The target is a DUF3293 domain-containing protein from Vibrio, and the sequence shown may be just one domain of it.

Target sequence: MRKYQINDWLWQAYASTHFVFSLPFPSPEFSIITAWNPQSCRLSYRENRANNEQLCQQFNSYPWAPVLAGDAAFEWVEESFAVAICLELALNLGRKFEQNAIFYVQNETVFLHSCIDSRCDELGVLSERIYVSG

The binding site spans strands, helices and loops. The strands present a largely nonpolar surface, including V20, W64, P66, L68 and F81. A more polar helix carries R49, N52 and E53, and loops contribute S22, F74 and the C-terminal tail. The binder is a 121-residue nanobody, numbered sequentially rather than by an antibody scheme.

Starting design: QVQLVESGGGLVQAGGSLRLSCAASGFTGRIFGMHWYRQAPGKEREWVAAIYSIAGLTHYADSVKGRFTISRDNAKNTVYLQMNSLKPEDTAVYYCNVEEFERRRGLQNYWGQGTQVTVSA

In silico complex, binder last:
Amino acid sequence: MRKYQINDWLWQAYASTHFVFSLPFPSPEFSIITAWNPQSCRLSYRENRANNEQLCQQFNSYPWAPVLAGDAAFEWVEESFAVAICLELALNLGRKFEQNAIFYVQNETVFLHSCIDSRCDELGVLSERIYVSG
Amino acid sequence: QVQLVESGGGLVQAGGSLRLSCAASGFTGRIFGMHWYRQAPGKEREWVAAIYSIAGLTHYADSVKGRFTISRDNAKNTVYLQMNSLKPEDTAVYYCNVEEFERRRGLQNYWGQGTQVTVSA
């Protein structure tokens, strides 16, 4: 039984997320996940870094790369990971690290998945969600 | 002005060790990652190792795993490459690369001048 739902304002903020990759991630299917700010509660950089170290330890056998995730203007930024894991494992990791939602990329299309319930939104083509500074 | 200064290269016998340093300064944005690359004569530049600001995570090319260690001194903005059990195949010019993220410019790459490593039999 769920005791908590993601309010629409927060969901729309997640749906507006843009990304910075060093290089295109080479898997046709991958998740973008973070352990930053569990439950959307702001933590210190040191605490968030420690949470991400714990999350990354779960990637031992899967290809992964660092990603920056942020709002469209990149005024707010979370350090995140692209990781070649299936959706179910990504949702399990998101729940373990108290995230409200994760992103799943399939054949260049980005999906926003709730970790709390079955809510899922298609966000469009990944290339249109890459942050462009100018 | 962004500046990267590599040092620590030289001539060493096979089986020996060297430690490369790259001192970085002049960044106005966030450092996303710091890398070492190398280029042997007549060959394309190849990636060697990375250390990312995200969780201090490190990655290595298969050819150097277990022999090379990348590390970072955040107080000095310096990245190191400890190279042990060196082989003649490690002979190359080694380049430091820094990825900087700045909101106005996006992700930018900066390169050092390179430092020569020569491993003799």

All structures and binding effects described here are computed, and none has been measured. Each mutant is built on and compared with the current lead, which at first is the starting design.

## Mutant 1: F101W

F101W, in CDR3, comes out behind in the prediction. The binder's F101 packs against target V20, L68, F74 and Y131, whereas the tryptophan version cannot be placed reliably on the target. The larger ring may not fit this nonpolar patch, and phenylalanine stays.

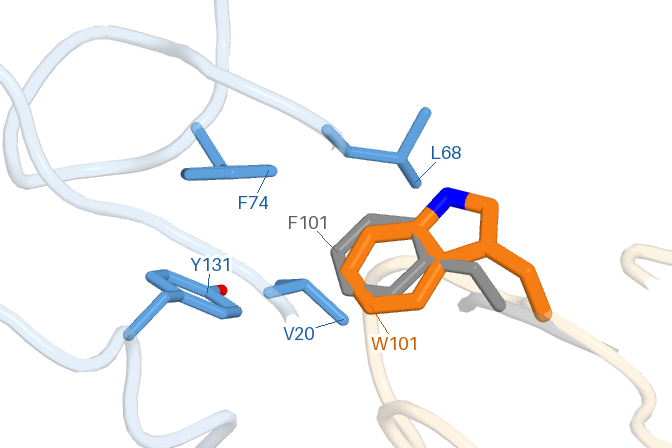
F101W with target V20, L68, F74 and Y131, showing the old side chain in gray, the new one in orange and target residues in blue. Dashes in these pictures mark polar contacts in a single prediction; only those that persist from model to model count as bonds in the text.

## Mutant 2: L57I

The CDR2 substitution L57I comes out about level with the current lead. Leucine rests on target C56, W64 and F81, and isoleucine keeps the first two. Rearranging a nonpolar side chain of the same size seems to matter little here, and L57 is retained.

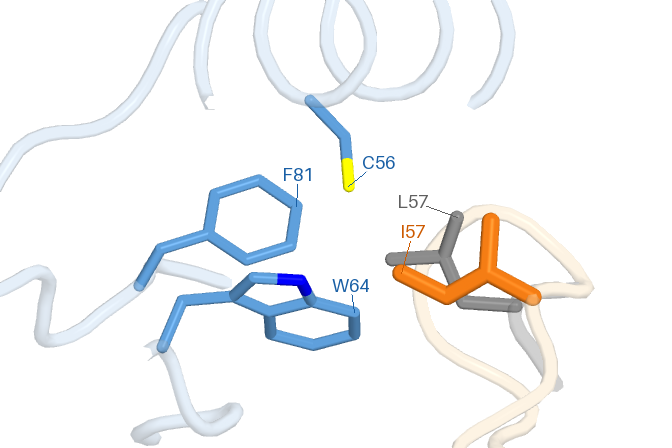
L57I beside target C56, W64 and F81.

## Mutant 3: R30K

With R30K in CDR1, the prediction hardly moves. Arginine only grazes target V77, and lysine only grazes target E79, although binder E99 gains packing on target S22. Exchanging positive side chains at the rim changes little, and the substitution is dropped.

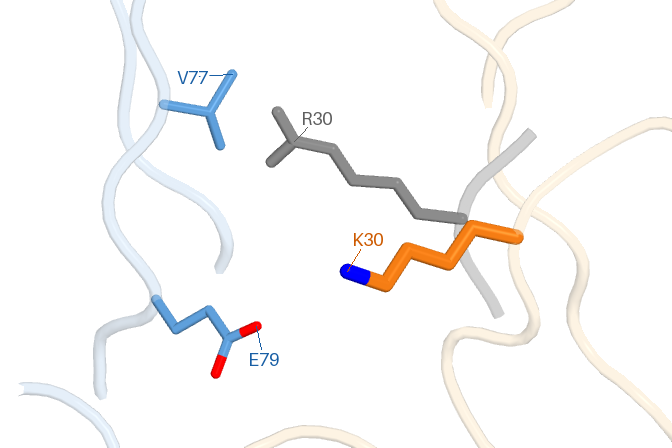
R30K near target V77 and E79.

## Mutant 4: G56P

G56P, in CDR2, ends roughly even. Glycine just brushes target R49, while the proline ring lies against target R49 and E53. The loop evidently accommodates a rigid residue, but the added contact brings no predicted gain, so glycine remains.

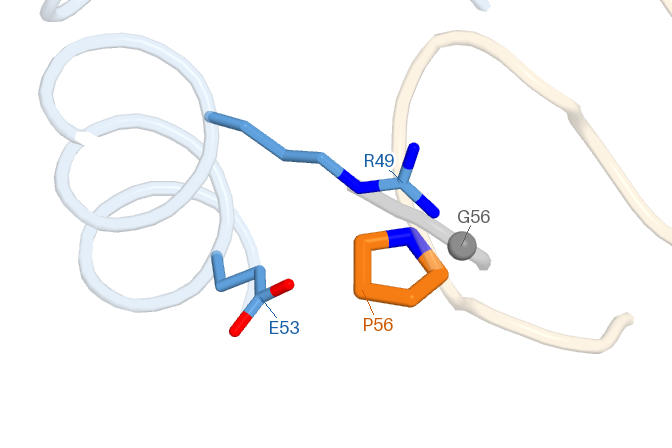
G56P with target R49 and E53.

## Mutant 5: Y52L

The prediction puts Y52L, in CDR2, far behind. The binder's Y52 packs on target P66, and with leucine the modelled complex becomes uncertain. Aromatic rings stack well against proline, so losing that flat face is a plausible cause, though tyrosine may also support its own loop. Y52 is kept.

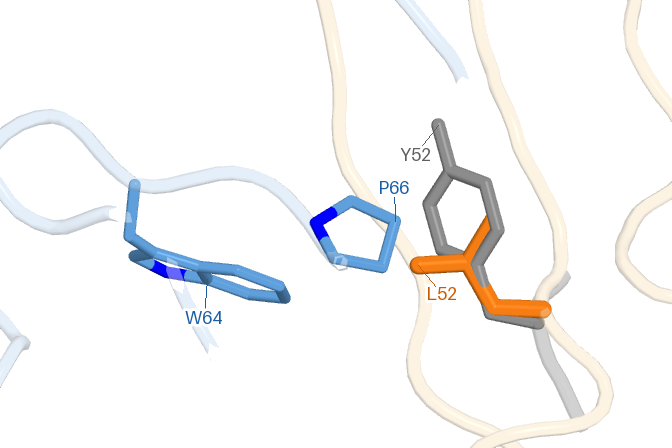
Y52L alongside target W64 and P66.

## Mutant 6: A55Y

A55Y, also in CDR2, comes out ahead in the prediction. Alanine touches target N52 and E53, and tyrosine extends that contact to R49 and F81. A large ring with a polar tip probably suits this boundary between polar helix and nonpolar strand. Elsewhere, binder H35 and E99 gain packing on target L23 and S22 respectively, while binder I54 leaves target P66. This mutant becomes the current lead.

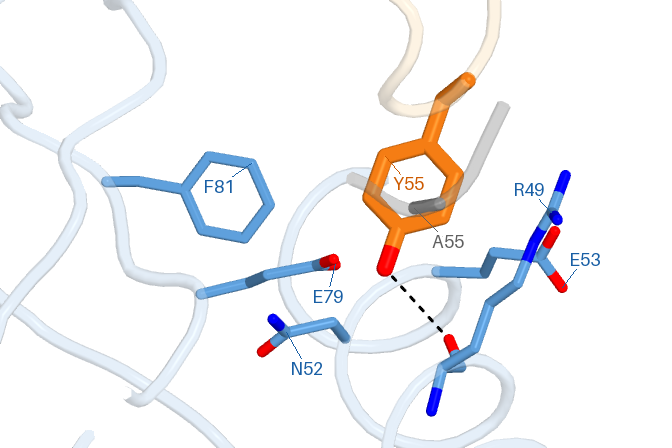
A55Y among target R49, N52, E53, E79 and F81.

## Mutant 7: L107Y

Introducing L107Y into CDR3 leaves the design far behind in the prediction. Leucine sits against target V20, but the tyrosine mutant yields no dependable binding arrangement. A longer, rigid side chain may crowd this spot, and the substitution is discarded.

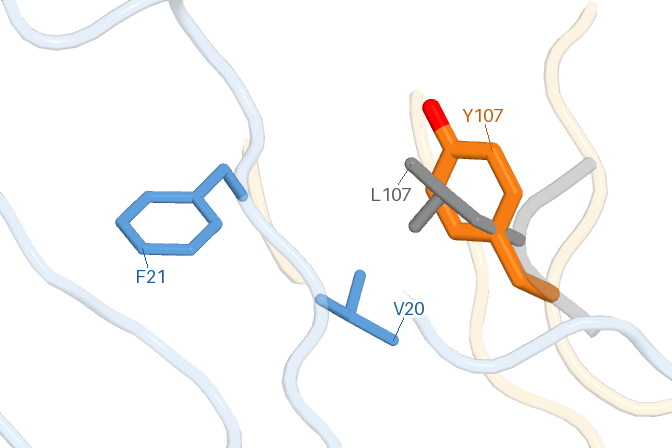
L107Y laid onto the earlier design's pose, with target V20 and F21.

## Mutant 8: L107I

At the same position, L107I comes out behind. Both side chains pack on target V20, so the contacts do not explain the difference. Together with the tyrosine result, this suggests that leucine's particular shape matters, and L107 stays.

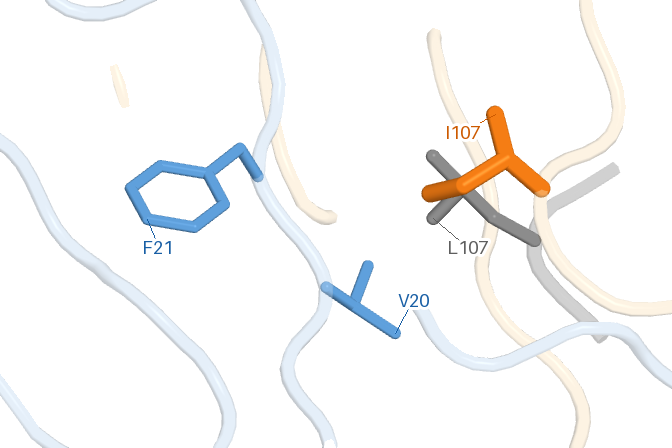
L107I next to target V20 and F21.

## Mutant 9: R105Y

R105Y, in CDR3, makes no real difference to the prediction. Either residue hydrogen-bonds to target S133 through its own backbone, an interaction that needs no particular side chain. Arginine is retained.

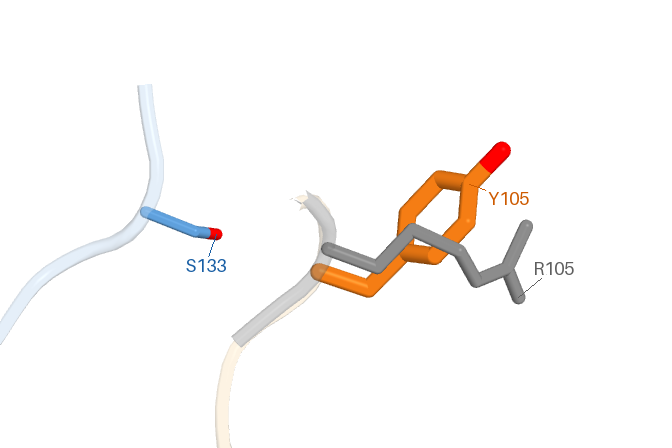
R105Y with target S133.

## Mutant 10: I54H

The CDR2 mutant I54H draws about level. Isoleucine packs on target E79, whereas histidine packs on target R49 and hydrogen-bonds to it. Binder H35 meanwhile loses its contact with target L23. The gains and losses may cancel, and I54 remains.

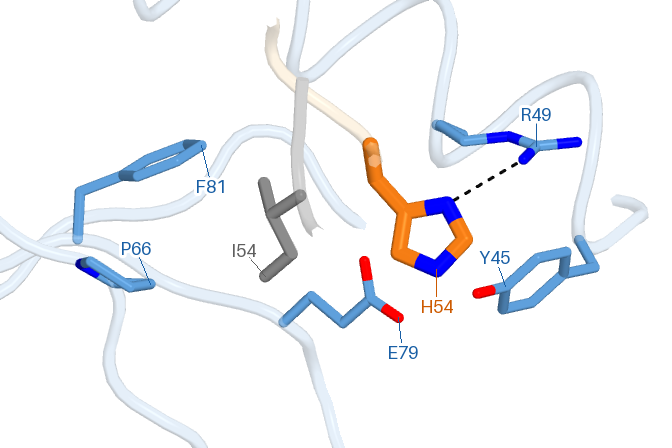
I54H amid target Y45, R49, P66, E79 and F81.

## Mutant 11: G33A

In CDR1, G33A moves ahead in the prediction. Glycine has no consistent target contact and alanine only skims target S22, while binder I54 gains packing on target R49. So little direct contact hardly explains the gain; alanine may instead steady the loop by restricting its backbone. A33 joins Y55 in the current lead.

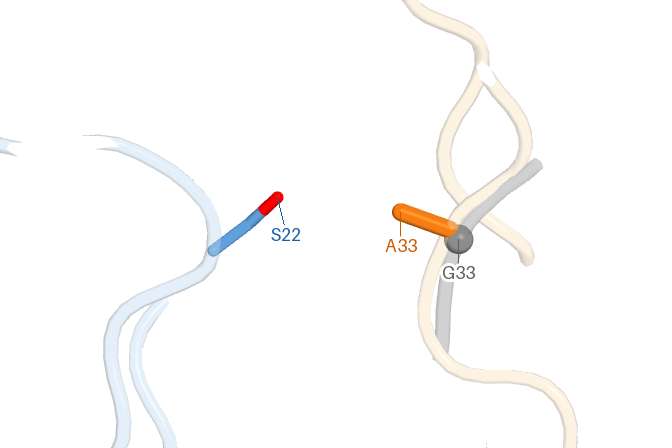
G33A near target S22.

## Mutant 12: E99Q

E99Q, in CDR3, comes out ahead of the current lead. Glutamate already packs on target S22 and hydrogen-bonds to it. Glutamine keeps both interactions and adds a hydrogen bond to that serine's backbone. Its amide can donate as well as accept, and carries no charge to bury, either of which could help. Although binder R105 loses its backbone bond to target S133, Q99 is carried forward.

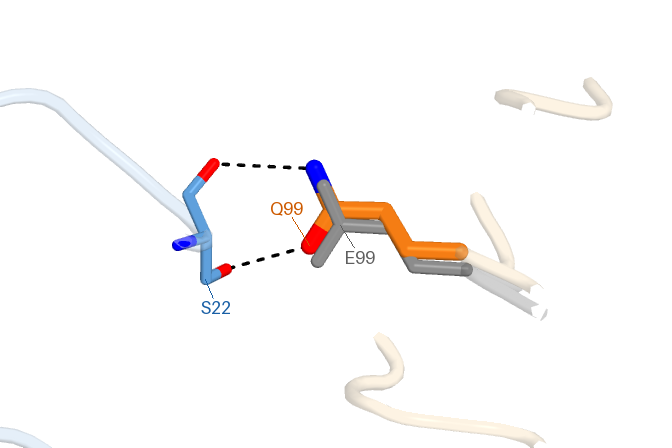
E99Q with target S22.

## Mutant 13: R104N

The prediction is about the same with R104N in CDR3. Arginine lightly touches target S133 and G134, while asparagine bonds to S133 through its own backbone. As at the neighbouring binder position 105, the side chain appears to count for little, and R104 stays.

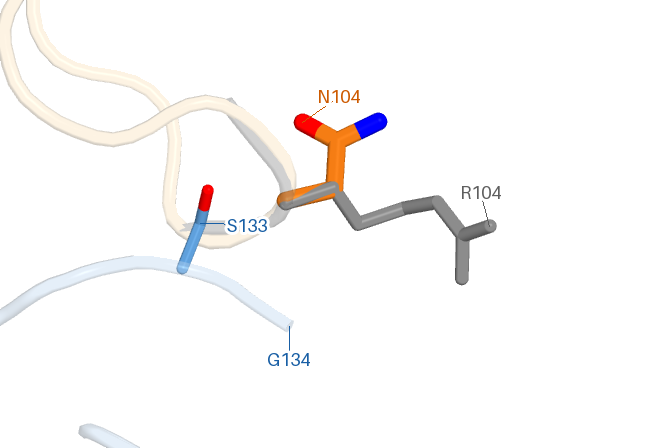
R104N beside target S133 and G134.

## Mutant 14: F32L

F32L, in CDR1, finishes roughly level. Phenylalanine covers target S22, P66 and L68, and leucine retains only L68. That remaining nonpolar contact may be enough, but the substitution offers no advantage and is not adopted.

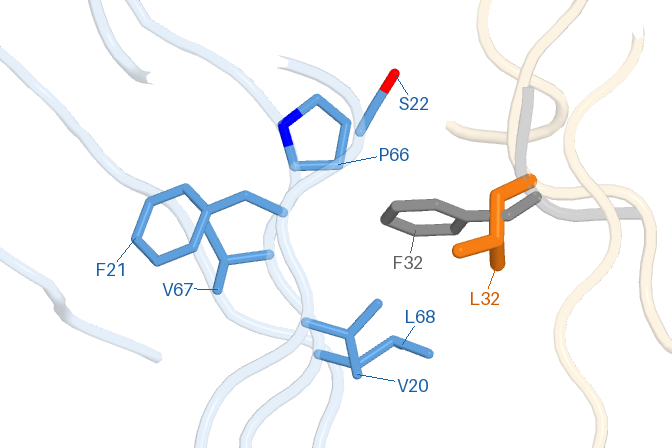
F32L with target V20, F21, S22, P66, V67 and L68.

## Mutant 15: F101A

F101A, in CDR3, comes out neither ahead nor behind. The ring's packing on target V20, L68, F74 and Y131 shrinks to a faint touch on L68, and binder R103 loses its contacts with target F74 and Y131. However, binder R30 now packs on target Y45, binder F32 reaches target V67, and binder R104 forms a backbone-to-backbone hydrogen bond with target F74.

This rearrangement may compensate for the missing ring. Given the earlier tryptophan result, the position seems to tolerate shrinking better than enlargement. The current lead keeps F101.

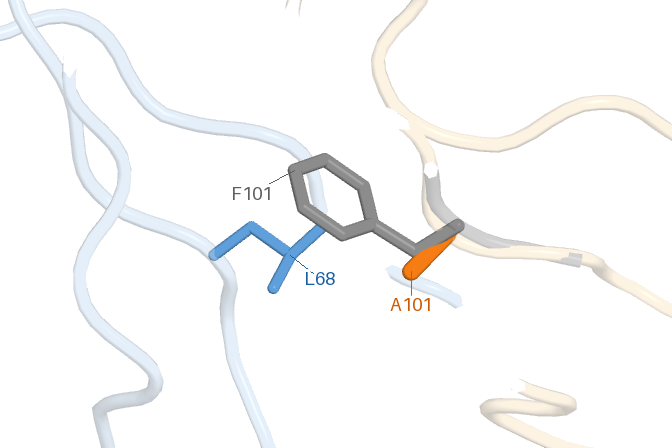
F101A with target L68, the old binder laid onto the new pose.

## Mutant 16: L57F

With L57F in CDR2, the design comes out ahead in the prediction. In the current lead, leucine packs on target W64 and P66; phenylalanine instead meets C56, W64 and F81. The starting leucine reached those same three, and isoleucine changed little, so the benefit probably lies in a broader aromatic face against the target's rings.

Nearby, binder Y55 trades packing on target E53 and F81 for packing on E79 and a hydrogen bond to W36, and binder H59 gains packing on target W64. F57 enters the current lead.

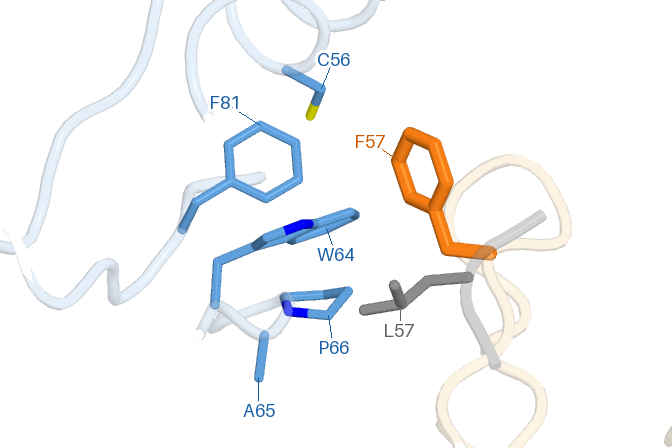
L57F among target C56, W64, A65, P66 and F81.

## Mutant 17: Q99P

Q99P, in CDR3, falls far behind in the prediction. Proline still packs on target S22 but makes neither of glutamine's hydrogen bonds. Binder H35 also loses its bond to S22, and binder F32 and W47 lose packing on target V20 and L23 respectively. New contacts from the binder to target P66, W64 and S133 do not make up for this. The lost polar bonds are a likely cause, perhaps with backbone strain from proline, and Q99 stays.

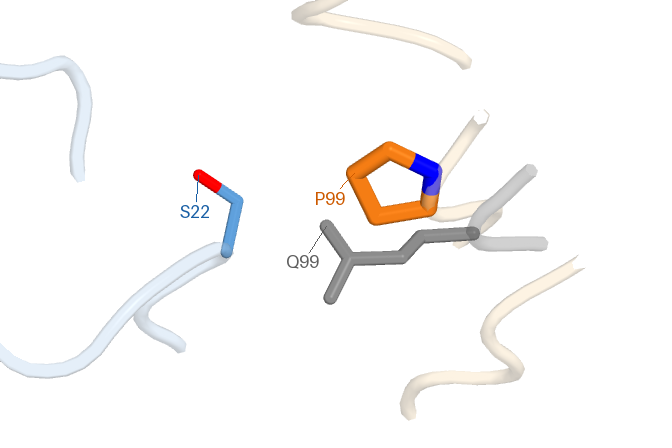
Q99P next to target S22.

## Mutant 18: R105L

R105L, in CDR3, leaves the prediction essentially unchanged. Arginine grazes target V132 and S133, and leucine grazes only S133. As with tyrosine, the side chain seems to contribute little, and R105 is kept.

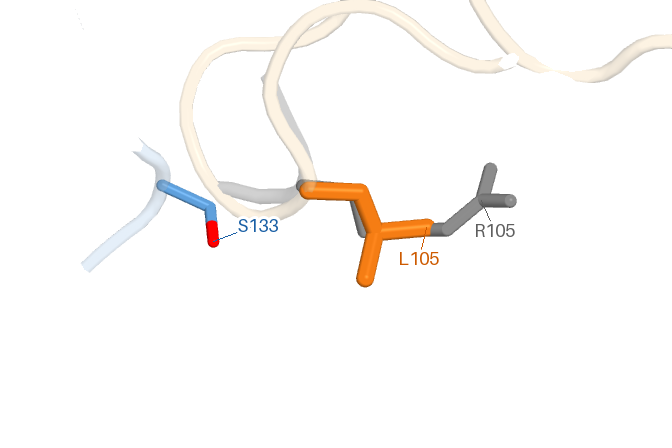
R105L near target S133.

## The resulting design

The best design overall carries G33A/A55Y/L57F/E99Q. It comes out far ahead of the starting design in the prediction, with a confidently modelled interface.

Final design: QVQLVESGGGLVQAGGSLRLSCAASGFTGRIFAMHWYRQAPGKEREWVAAIYSIYGFTHYADSVKGRFTISRDNAKNTVYLQMNSLKPEDTAVYYCNVQEFERRRGLQNYWGQGTQVTVSA

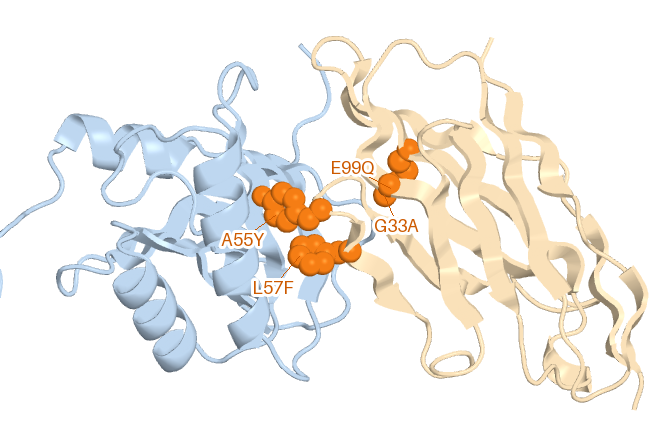
The whole final complex, with the target in pale blue, the binder in pale orange and side chains that differ from the start as orange spheres.

## What this target wants from a binder

The predictions favor an aromatic CDR2. Binder Y52 lies on target P66 and S22, and binder F57 meets target C56, W64 and F81. Binder Y55 combines packing with hydrogen bonds to target W36, N52 and E79. Around target S22, they favor a neutral hydrogen-bonding glutamine at binder position 99, with binder H35 also bonding to the serine and alanine rather than glycine at 33. Against target V20, binder position 107 does best with leucine.

Binder F32 and F101 cover the nonpolar surface around target L68, though each can individually be made smaller at little predicted cost. Binder positions 30, 54, 56, 104 and 105 accept the alternatives tried without benefit. The predictions argue against tryptophan at 101 and isoleucine at 107, and most strongly against leucine at 52, proline at 99 and tyrosine at 107.